# Mutations in an antibody Fv against a DUF4031 domain-containing protein

Target, a DUF4031 domain-containing protein from Alphaproteobacteria: MTVYIDNARRHYRGMRMCHMVADSTEELFAMVDLIGVDRKHIQFRGLAKEHFDVCAAMRDKALAAGAVPVSSREIVRIMQSRNSS

Starting Fv, with heavy (HC) and light (LC) chains each numbered sequentially: VH: DVQLQESGPSLVKPSQTLSLTCSVTGDSIADDLWSWIRKFPGNRLEYMGFVDNKGKTKYNPSLKSRISITRDTSKNQYYLDLNSVTTEDTATYYCANLIKGYWGQGTLVTVSA VL: DIVLTQSPATLSVTPGNSVSLSCRASQSILDALHWYQQKSHESPRLLIKYASELMSGIPSRFSGSGSGTDFTLSINSVETEDFGMYFCQQPAGFPTTFGGGTKLEIK

In silico complex, binder last:
Amino acid sequence: MTVYIDNARRHYRGMRMCHMVADSTEELFAMVDLIGVDRKHIQFRGLAKEHFDVCAAMRDKALAAGAVPVSSREIVRIMQSRNSS
Amino acid sequence: DVQLQESGPSLVKPSQTLSLTCSVTGDSIADDLWSWIRKFPGNRLEYMGFVDNKGKTKYNPSLKSRISITRDTSKNQYYLDLNSVTTEDTATYYCANLIKGYWGQGTLVTVSA
Amino acid sequence: DIVLTQSPATLSVTPGNSVSLSCRASQSILDALHWYQQKSHESPRLLIKYASELMSGIPSRFSGSGSGTDFTLSINSVETEDFGMYFCQQPAGFPTTFGGGTKLEIK
Repeated sequence: MTVYIDNARRHYRGMRMCHMVADSTEELFAMVDLIGVDRKHIQFRGLAKEHFDVCAAMRDKALAAGAVPVSSREIVRIMQSRNSS
Repeated sequence: DVQLQESGPSLVKPSQTLSLTCSVTGDSIADDLWSWIRKFPGNRLEYMGFVDNKGKTKYNPSLKSRISITRDTSKNQYYLDLNSVTTEDTATYYCANLIKGYWGQGTLVTVSA
Repeated sequence: DIVLTQSPATLSVTPGNSVSLSCRASQSILDALHWYQQKSHESPRLLIKYASELMSGIPSRFSGSGSGTDFTLSINSVETEDFGMYFCQQPAGFPTTFGGGTKLEIK
């Protein structure tokens, strides 16, 4: 079971934001607890688009913990696969 | 300003447990991930595993039956235990914070009869 | 495991000249490639993260490029303090893996 994170996108309000998704909500919550992101910032909880938006510094921590870097296209494909669960 | 220092025996006999301490100053081990890495003769580096901010661990699958990483946040120290060593475990052992890019200077551990 | 292959194994250079060091990954790792320097009897020092992001305090003569599988560390006008070992690291797949290193030595 895996956590996936895309590359930091070009800015929003001066910050680079990237998407982080996982095979399960439990894994996503475990990752944000580790990297210091509040669980309340989850987007689309329980739905196919369930994710967090995280900054580049939090991406560094996620990768160190074993998150898998993927393209933004792959994030979409992962979200679509959750839709069939 | 952040320093990591490995300590422990430089010689361990086969079949024994290799035990090392990493002492950290200038940062708290209660945050981030804290890792052990080793460098074999011939300069090959092998990642061994980490302990996280909640004391949970993740190990290289090649070592998971033999490795234990623990911590003591009150001493700001974390530890490596590697069980049942052989001469193939002879290496320089480093503690590191790979998020911030901090490494200790390493300690050579020789496994020999 | 993702294998990182560094070349050359040894690179002899006269101070003032420029060099390039290669790291190749066995599969695409996007931009997830870090470069370290380790001098004799010293701790490894992170130079560059994510292929091209120069770490604070690292001289601008160091630069990195590449993505996918092929990555390069460049040192423009090598200085005497640059001699030592250079290795790459990938954080894209657990466990993280390292290249075999390139030794940069004085010619």

All structures and binding effects described here were predicted by computation, and none was measured.

## 1. LC Ala92→Phe

Given LC Ala92→Phe, the model expected greatly diminished binding relative to the starting design, which remained the incumbent. The CDR-L3 alanine had rested against target Pro69, whereas the mutant could not be placed reliably on the target. A phenyl ring was probably too large for a space that suited a methyl group.

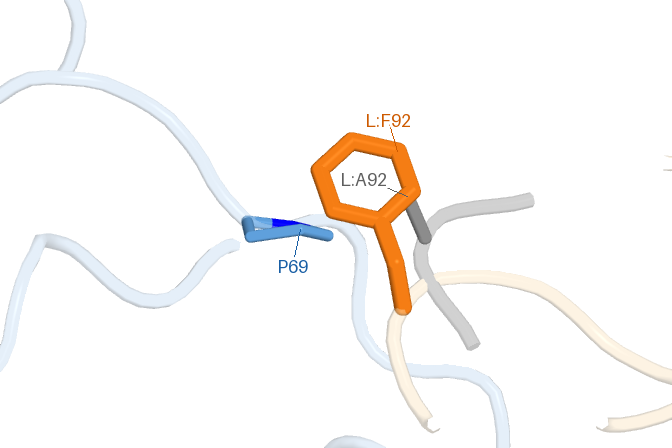
LC Ala92→Phe beside target Pro69, with the old side chain gray, the new one orange and the target blue. Only one of the repeated predictions is pictured each time, with dashes for its possible hydrogen bonds; only those that persist from model to model count as bonds in the text.

## 2. HC Lys58→Arg

HC Lys58→Arg left predicted binding flat against the incumbent. The CDR-H2 lysine only grazed target Ala65 and Gly66, while arginine formed a hydrogen bond to the Ala65 backbone. HC Asn53 also gained one to the backbone of target Leu34. These bonds brought no evident benefit, and lysine stayed.

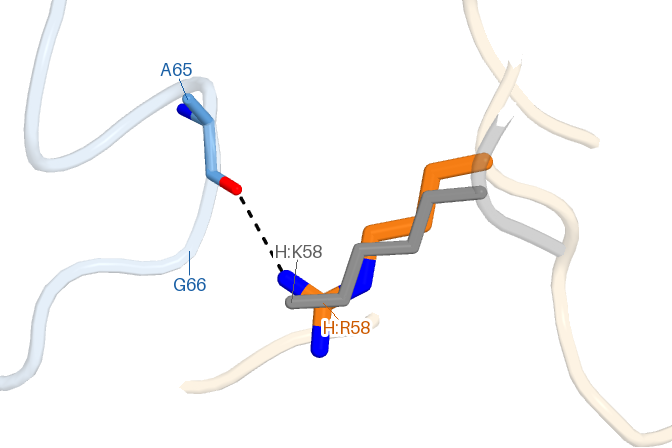
HC Lys58→Arg with target Ala65 and Gly66.

## 3. LC Ala32→Val

The LC Ala32→Val candidate was predicted to bind more avidly than the incumbent, and replaced it. In CDR-L1, alanine had scarcely reached target Pro69; valine sat against the ring, plausibly filling a small nonpolar gap. The bond from HC Asn53 to the target Leu34 backbone appeared again, but it had accompanied no gain in candidate 2, so packing was the likelier cause.

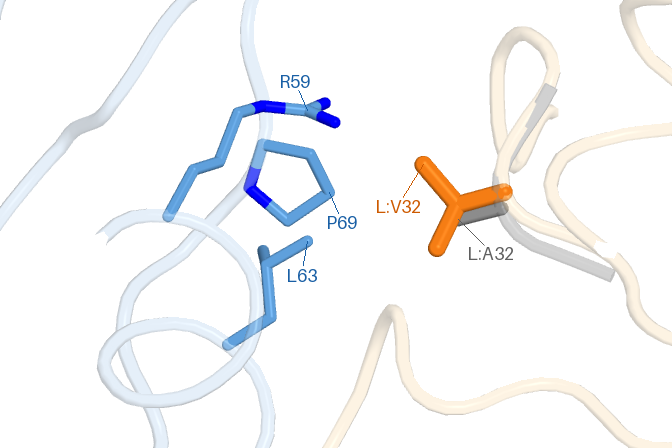
LC Ala32→Val with target Arg59, Leu63 and Pro69.

## 4. LC Leu30→Tyr

As for LC Leu30→Tyr, the binder ended up binding worse in the model. Both side chains lay against target Pro69 and Val70 from CDR-L1, so the contacts did not explain the drop. A flexible aliphatic group may have fitted this nonpolar loop better than a flat ring.

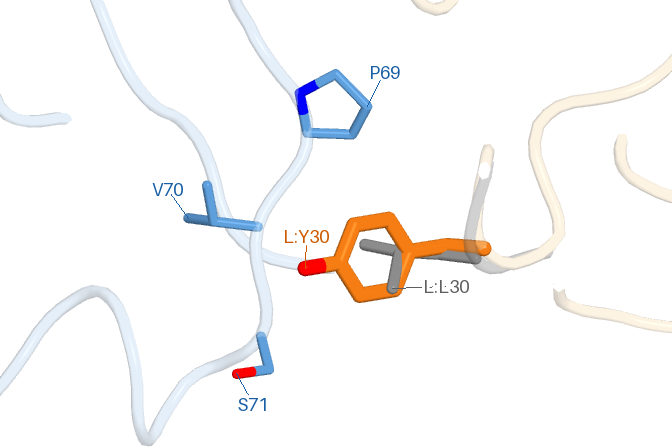
LC Leu30→Tyr beside target Pro69, Val70 and Ser71.

## 5. HC Asn53→Ile

With HC Asn53→Ile, the model expected essentially unaltered binding, and the mutation was not kept. This CDR-H2 position traded its hydrogen bond to the target Leu34 backbone for nonpolar contact with the same residue. The salt bridge between HC Asp32 and target Lys61 also disappeared. Either the new packing offset these losses, or the polar contacts were worth little.

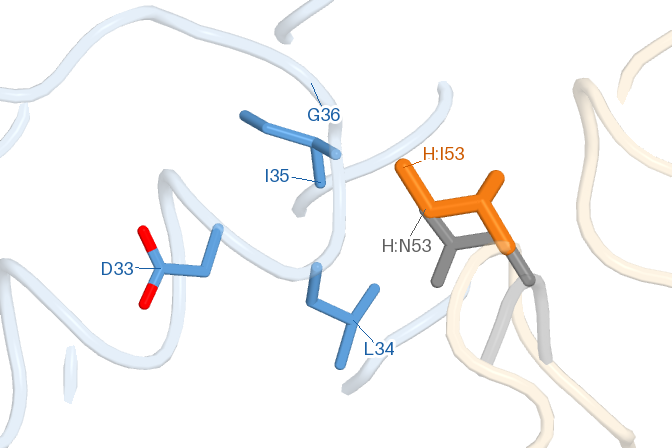
HC Asn53→Ile with target Asp33, Leu34, Ile35 and Gly36.

## 6. HC Asn53→His

HC Asn53→His held computed binding level with the incumbent. Histidine, which offers both polar nitrogens and a ring face, preserved the hydrogen bond to the target Leu34 backbone and also leaned on that residue. The added contact without a gain suggested a tolerant position, and asparagine was retained.

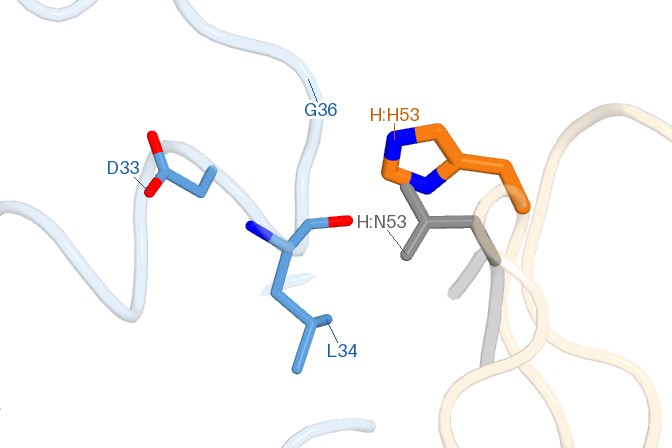
HC Asn53→His near target Asp33, Leu34 and Gly36.

## 7. LC Tyr50→Met

The LC Tyr50→Met candidate was expected to bind less avidly than the incumbent. The CDR-L2 tyrosine had hydrogen-bonded to target Asp60 while lying against Asp60 and Leu63 on a helix. Methionine kept only the Leu63 contact, and HC Lys58 lost a hydrogen bond that it made to the target Ala65 backbone in the incumbent. Having no donor for the carboxylate probably counted against methionine.

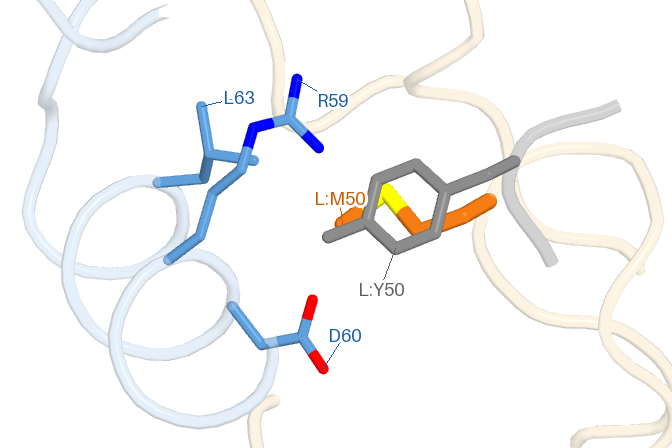
LC Tyr50→Met with target Arg59, Asp60 and Leu63.

## 8. HC Lys58→Tyr

With HC Lys58→Tyr, modelled binding came out worse. Lysine's hydrogen bond to the target Ala65 backbone gave way to a glancing contact with target Leu34, and HC Asp32 lost its salt bridge to target Lys61. Since arginine had been tolerated, this position seemed to suit a long, flexible donor better than a rigid ring.

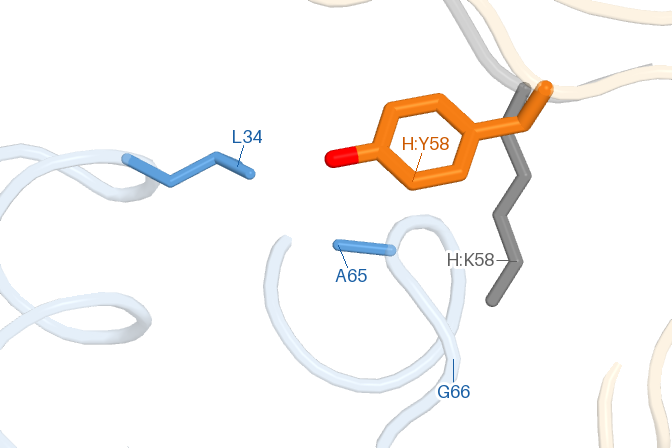
HC Lys58→Tyr near target Leu34, Ala65 and Gly66.

## 9. HC Asp32→Tyr

Given HC Asp32→Tyr, the model expected diminished binding. The CDR-H1 aspartate had formed a salt bridge with target Lys61, whereas the neutral tyrosine simply rested against it. Losing the charge pair may have contributed, but candidate 5 had lost it without a net penalty, so the ring's bulk may also have mattered.

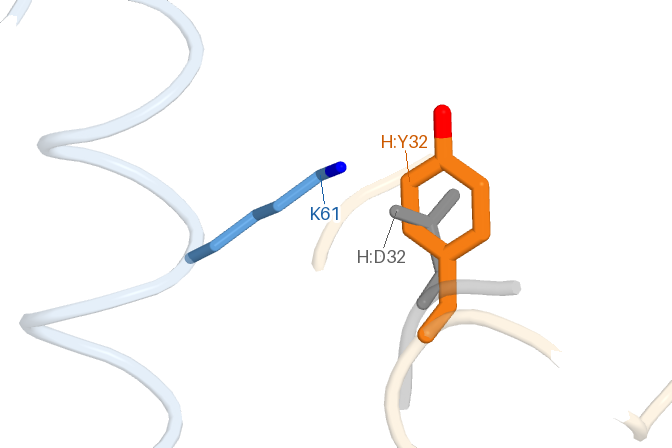
HC Asp32→Tyr beside target Lys61.

## 10. HC Ile99→Lys

HC Ile99→Lys sent predicted binding far below the incumbent's. The CDR-H3 isoleucine had nestled against target Lys61 and Ala64, and the mutant yielded no trustworthy bound structure. A likely reason was that it put a positive charge into a nonpolar contact, where it would have to shed water close to the target's own lysine.

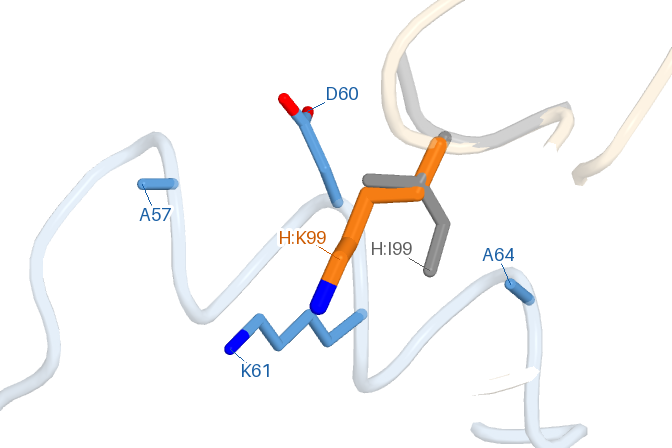
HC Ile99→Lys laid onto the earlier design's pose, with target Ala57, Asp60, Lys61 and Ala64.

## 11. HC Phe50→Gln

The HC Phe50→Gln candidate was predicted to hold the target less tightly than the incumbent did. The CDR-H2 phenylalanine had covered target Ala65; glutamine instead hydrogen-bonded to the backbone of target Ala64. Adjacent alanines present a low, nonpolar helix surface, and a polar bond apparently could not make up for the ring that had lain across it.

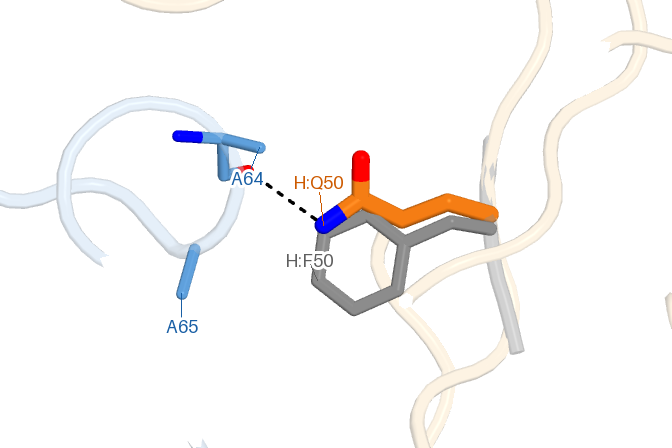
HC Phe50→Gln with target Ala64 and Ala65.

## 12. LC Val32→Ile

As for LC Val32→Ile, computed binding ended up worse. Isoleucine kept valine's contact with target Pro69 and also reached target Leu63, while the hydrogen bond from HC Asn53 moved from the backbone of target Leu34 to that of target Asp33. The extra carbon may have overfilled the gap and nudged the Fv, leaving valine the best fit of the sizes tried.

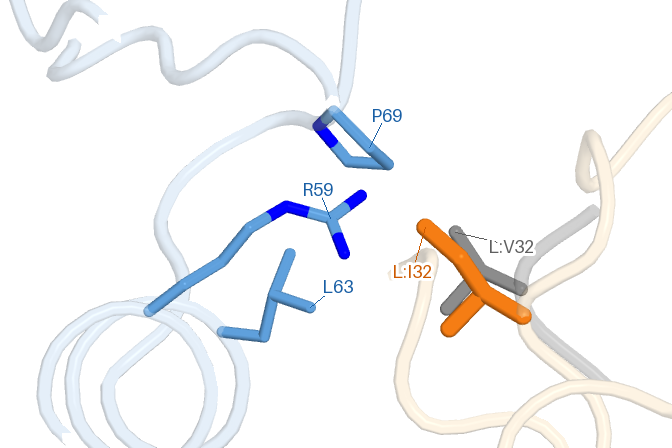
LC Val32→Ile with target Arg59, Leu63 and Pro69.

## 13. HC Leu33→His

For HC Leu33→His, the model expected sharply diminished binding. From CDR-H1, leucine had spanned target Leu34, Ala64 and Ala65. Histidine hydrogen-bonded to the Leu34 backbone but kept close packing only with Ala65. A polar ring in this hydrophobic patch probably cost much more than the new bond returned.

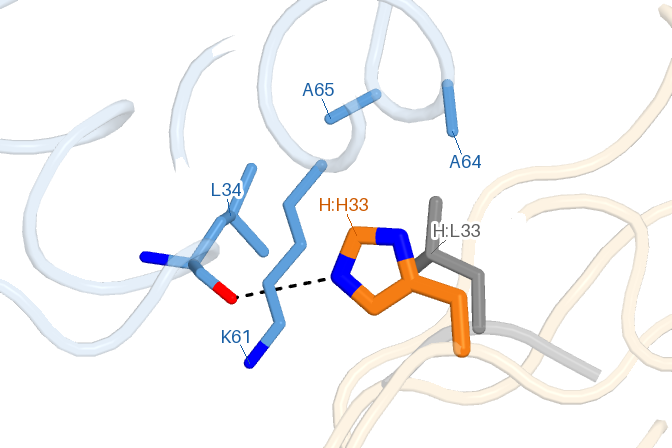
HC Leu33→His among target Leu34, Lys61, Ala64 and Ala65.

## 14. LC Tyr50→His

LC Tyr50→His brought predicted binding down from the incumbent's. Histidine still hydrogen-bonded to target Asp60, but the smaller ring gave up tyrosine's packing against target Asp60 and Leu63. Together with the methionine result, this suggested that neither the hydrogen bond nor the Leu63 contact sufficed alone.

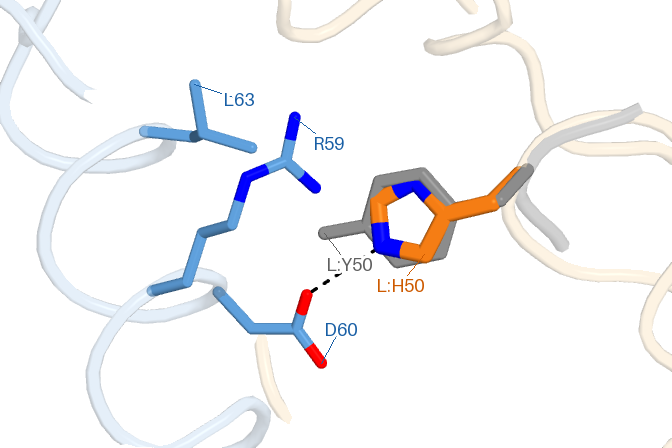
LC Tyr50→His beside target Arg59, Asp60 and Leu63.

## 15. HC Asp52→Ile

The HC Asp52→Ile candidate was predicted to bind far more avidly than the incumbent, and took its place. The CDR-H2 aspartate had held a charged group against target Leu34. Isoleucine met that leucine with hydrocarbon and extended to target Lys61, probably adding hydrophobic contact while removing the cost of stripping water from a carboxylate.

The surrounding contacts shifted too. HC Asp31 gained a backbone hydrogen bond to target Lys61, HC Lys56 settled against target Leu34, and HC Ile99 reached target Asp60. The salt bridge from HC Asp32 to target Lys61 was lost, another sign that it was dispensable.

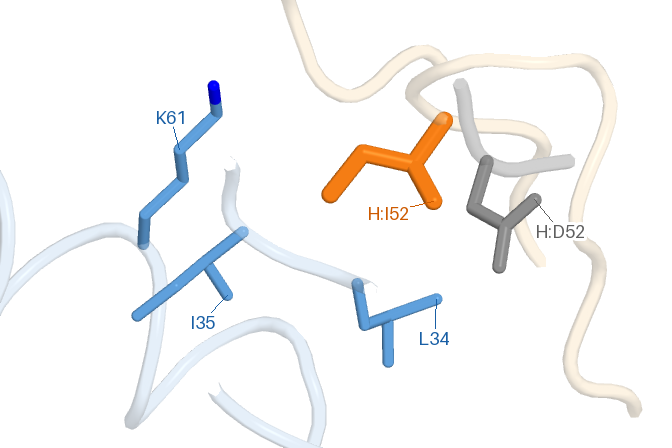
HC Asp52→Ile with target Leu34, Ile35 and Lys61.

## 16. LC Leu30→Trp

With LC Leu30→Trp, the binder ended up weaker in the model than the new incumbent. Tryptophan retained leucine's contacts with target Pro69 and Val70, added target Ser71 and hydrogen-bonded to the Pro69 backbone. These richer contacts did not account for the decline, though tyrosine had also suggested that aromatic bulk fitted poorly here.

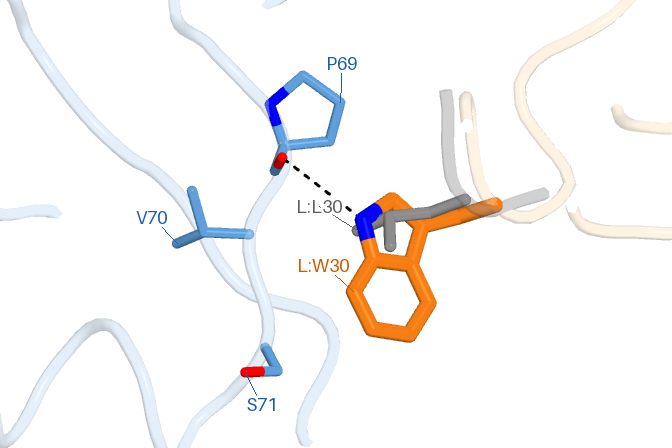
LC Leu30→Trp beside target Pro69, Val70 and Ser71.

## 17. LC Tyr50→Trp

Given LC Tyr50→Trp, the model expected reduced binding. Tryptophan lay against target Arg59 and Asp60, without tyrosine's hydrogen bond to Asp60 or its contact with target Leu63. HC Leu33 also came away from target Ala65, and HC Ile52 from target Lys61, suggesting that the larger ring disturbed the fit across the interface.

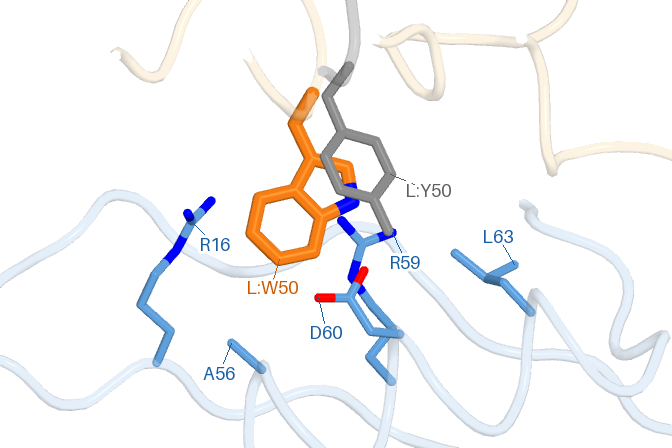
LC Tyr50→Trp with target Arg16, Ala56, Arg59, Asp60 and Leu63.

## 18. HC Ile52→Val

HC Ile52→Val left modelled binding about level with the incumbent, which kept its isoleucine. Valine stayed against target Leu34 but no longer reached target Lys61. The large gain over aspartate therefore probably owed more to giving Leu34 a nonpolar partner than to touching Lys61.

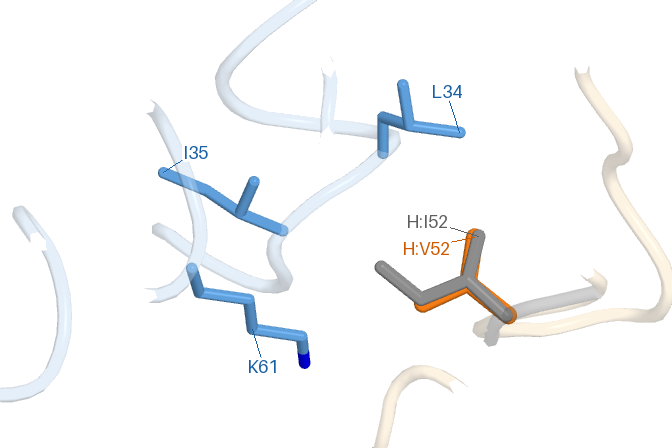
HC Ile52→Val near target Leu34, Ile35 and Lys61.

## Final design

The best design was candidate 15, which carried LC Ala32→Val and HC Asp52→Ile. It was predicted to bind far better than the starting Fv, and its interface was modelled with confidence.

Final sequence: VH: DVQLQESGPSLVKPSQTLSLTCSVTGDSIADDLWSWIRKFPGNRLEYMGFVINKGKTKYNPSLKSRISITRDTSKNQYYLDLNSVTTEDTATYYCANLIKGYWGQGTLVTVSA VL: DIVLTQSPATLSVTPGNSVSLSCRASQSILDVLHWYQQKSHESPRLLIKYASELMSGIPSRFSGSGSGTDFTLSINSVETEDFGMYFCQQPAGFPTTFGGGTKLEIK

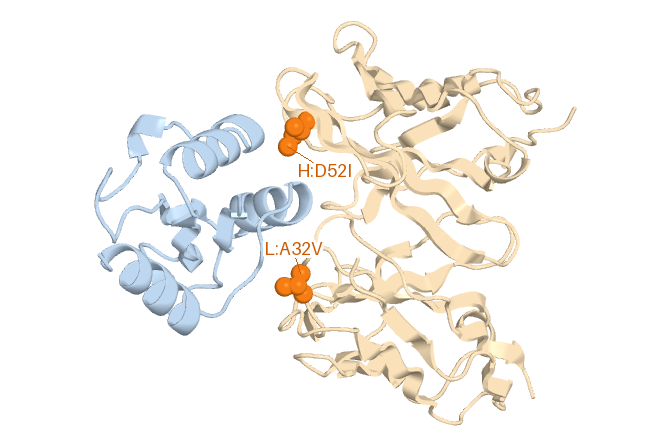
The whole final complex, with the target pale blue, the binder pale orange and the side chains changed by LC Ala32→Val and HC Asp52→Ile as orange spheres.

## What the target wanted from a binder

The predictions favored nonpolar side chains over the helical patch formed by target Leu34, Lys61, Ala64 and Ala65. HC Leu33, Phe50 and Ile99 carried this region, together with isoleucine or valine at HC position 52. Every polar or charged alternative examined at these positions fared worse, usually much worse.

Around target Pro69 and Val70, the preference was for closely sized aliphatic residues: LC Leu30, Val32 and Ala92. At target Asp60 and Leu63, LC Tyr50 combined a hydrogen bond with packing in a way that methionine, histidine and tryptophan did not. The framework residue LC Lys49 formed a salt bridge with target Asp60, although no mutation tested its value. HC position 58 accepted lysine or arginine, and HC position 53 tolerated asparagine, isoleucine or histidine.

The predictions argued against aromatic rings at LC positions 30 and 92, tyrosine at HC positions 32 and 58, enlarging LC Val32, and giving up hydrophobic packing on the helical patch in exchange for a backbone hydrogen bond.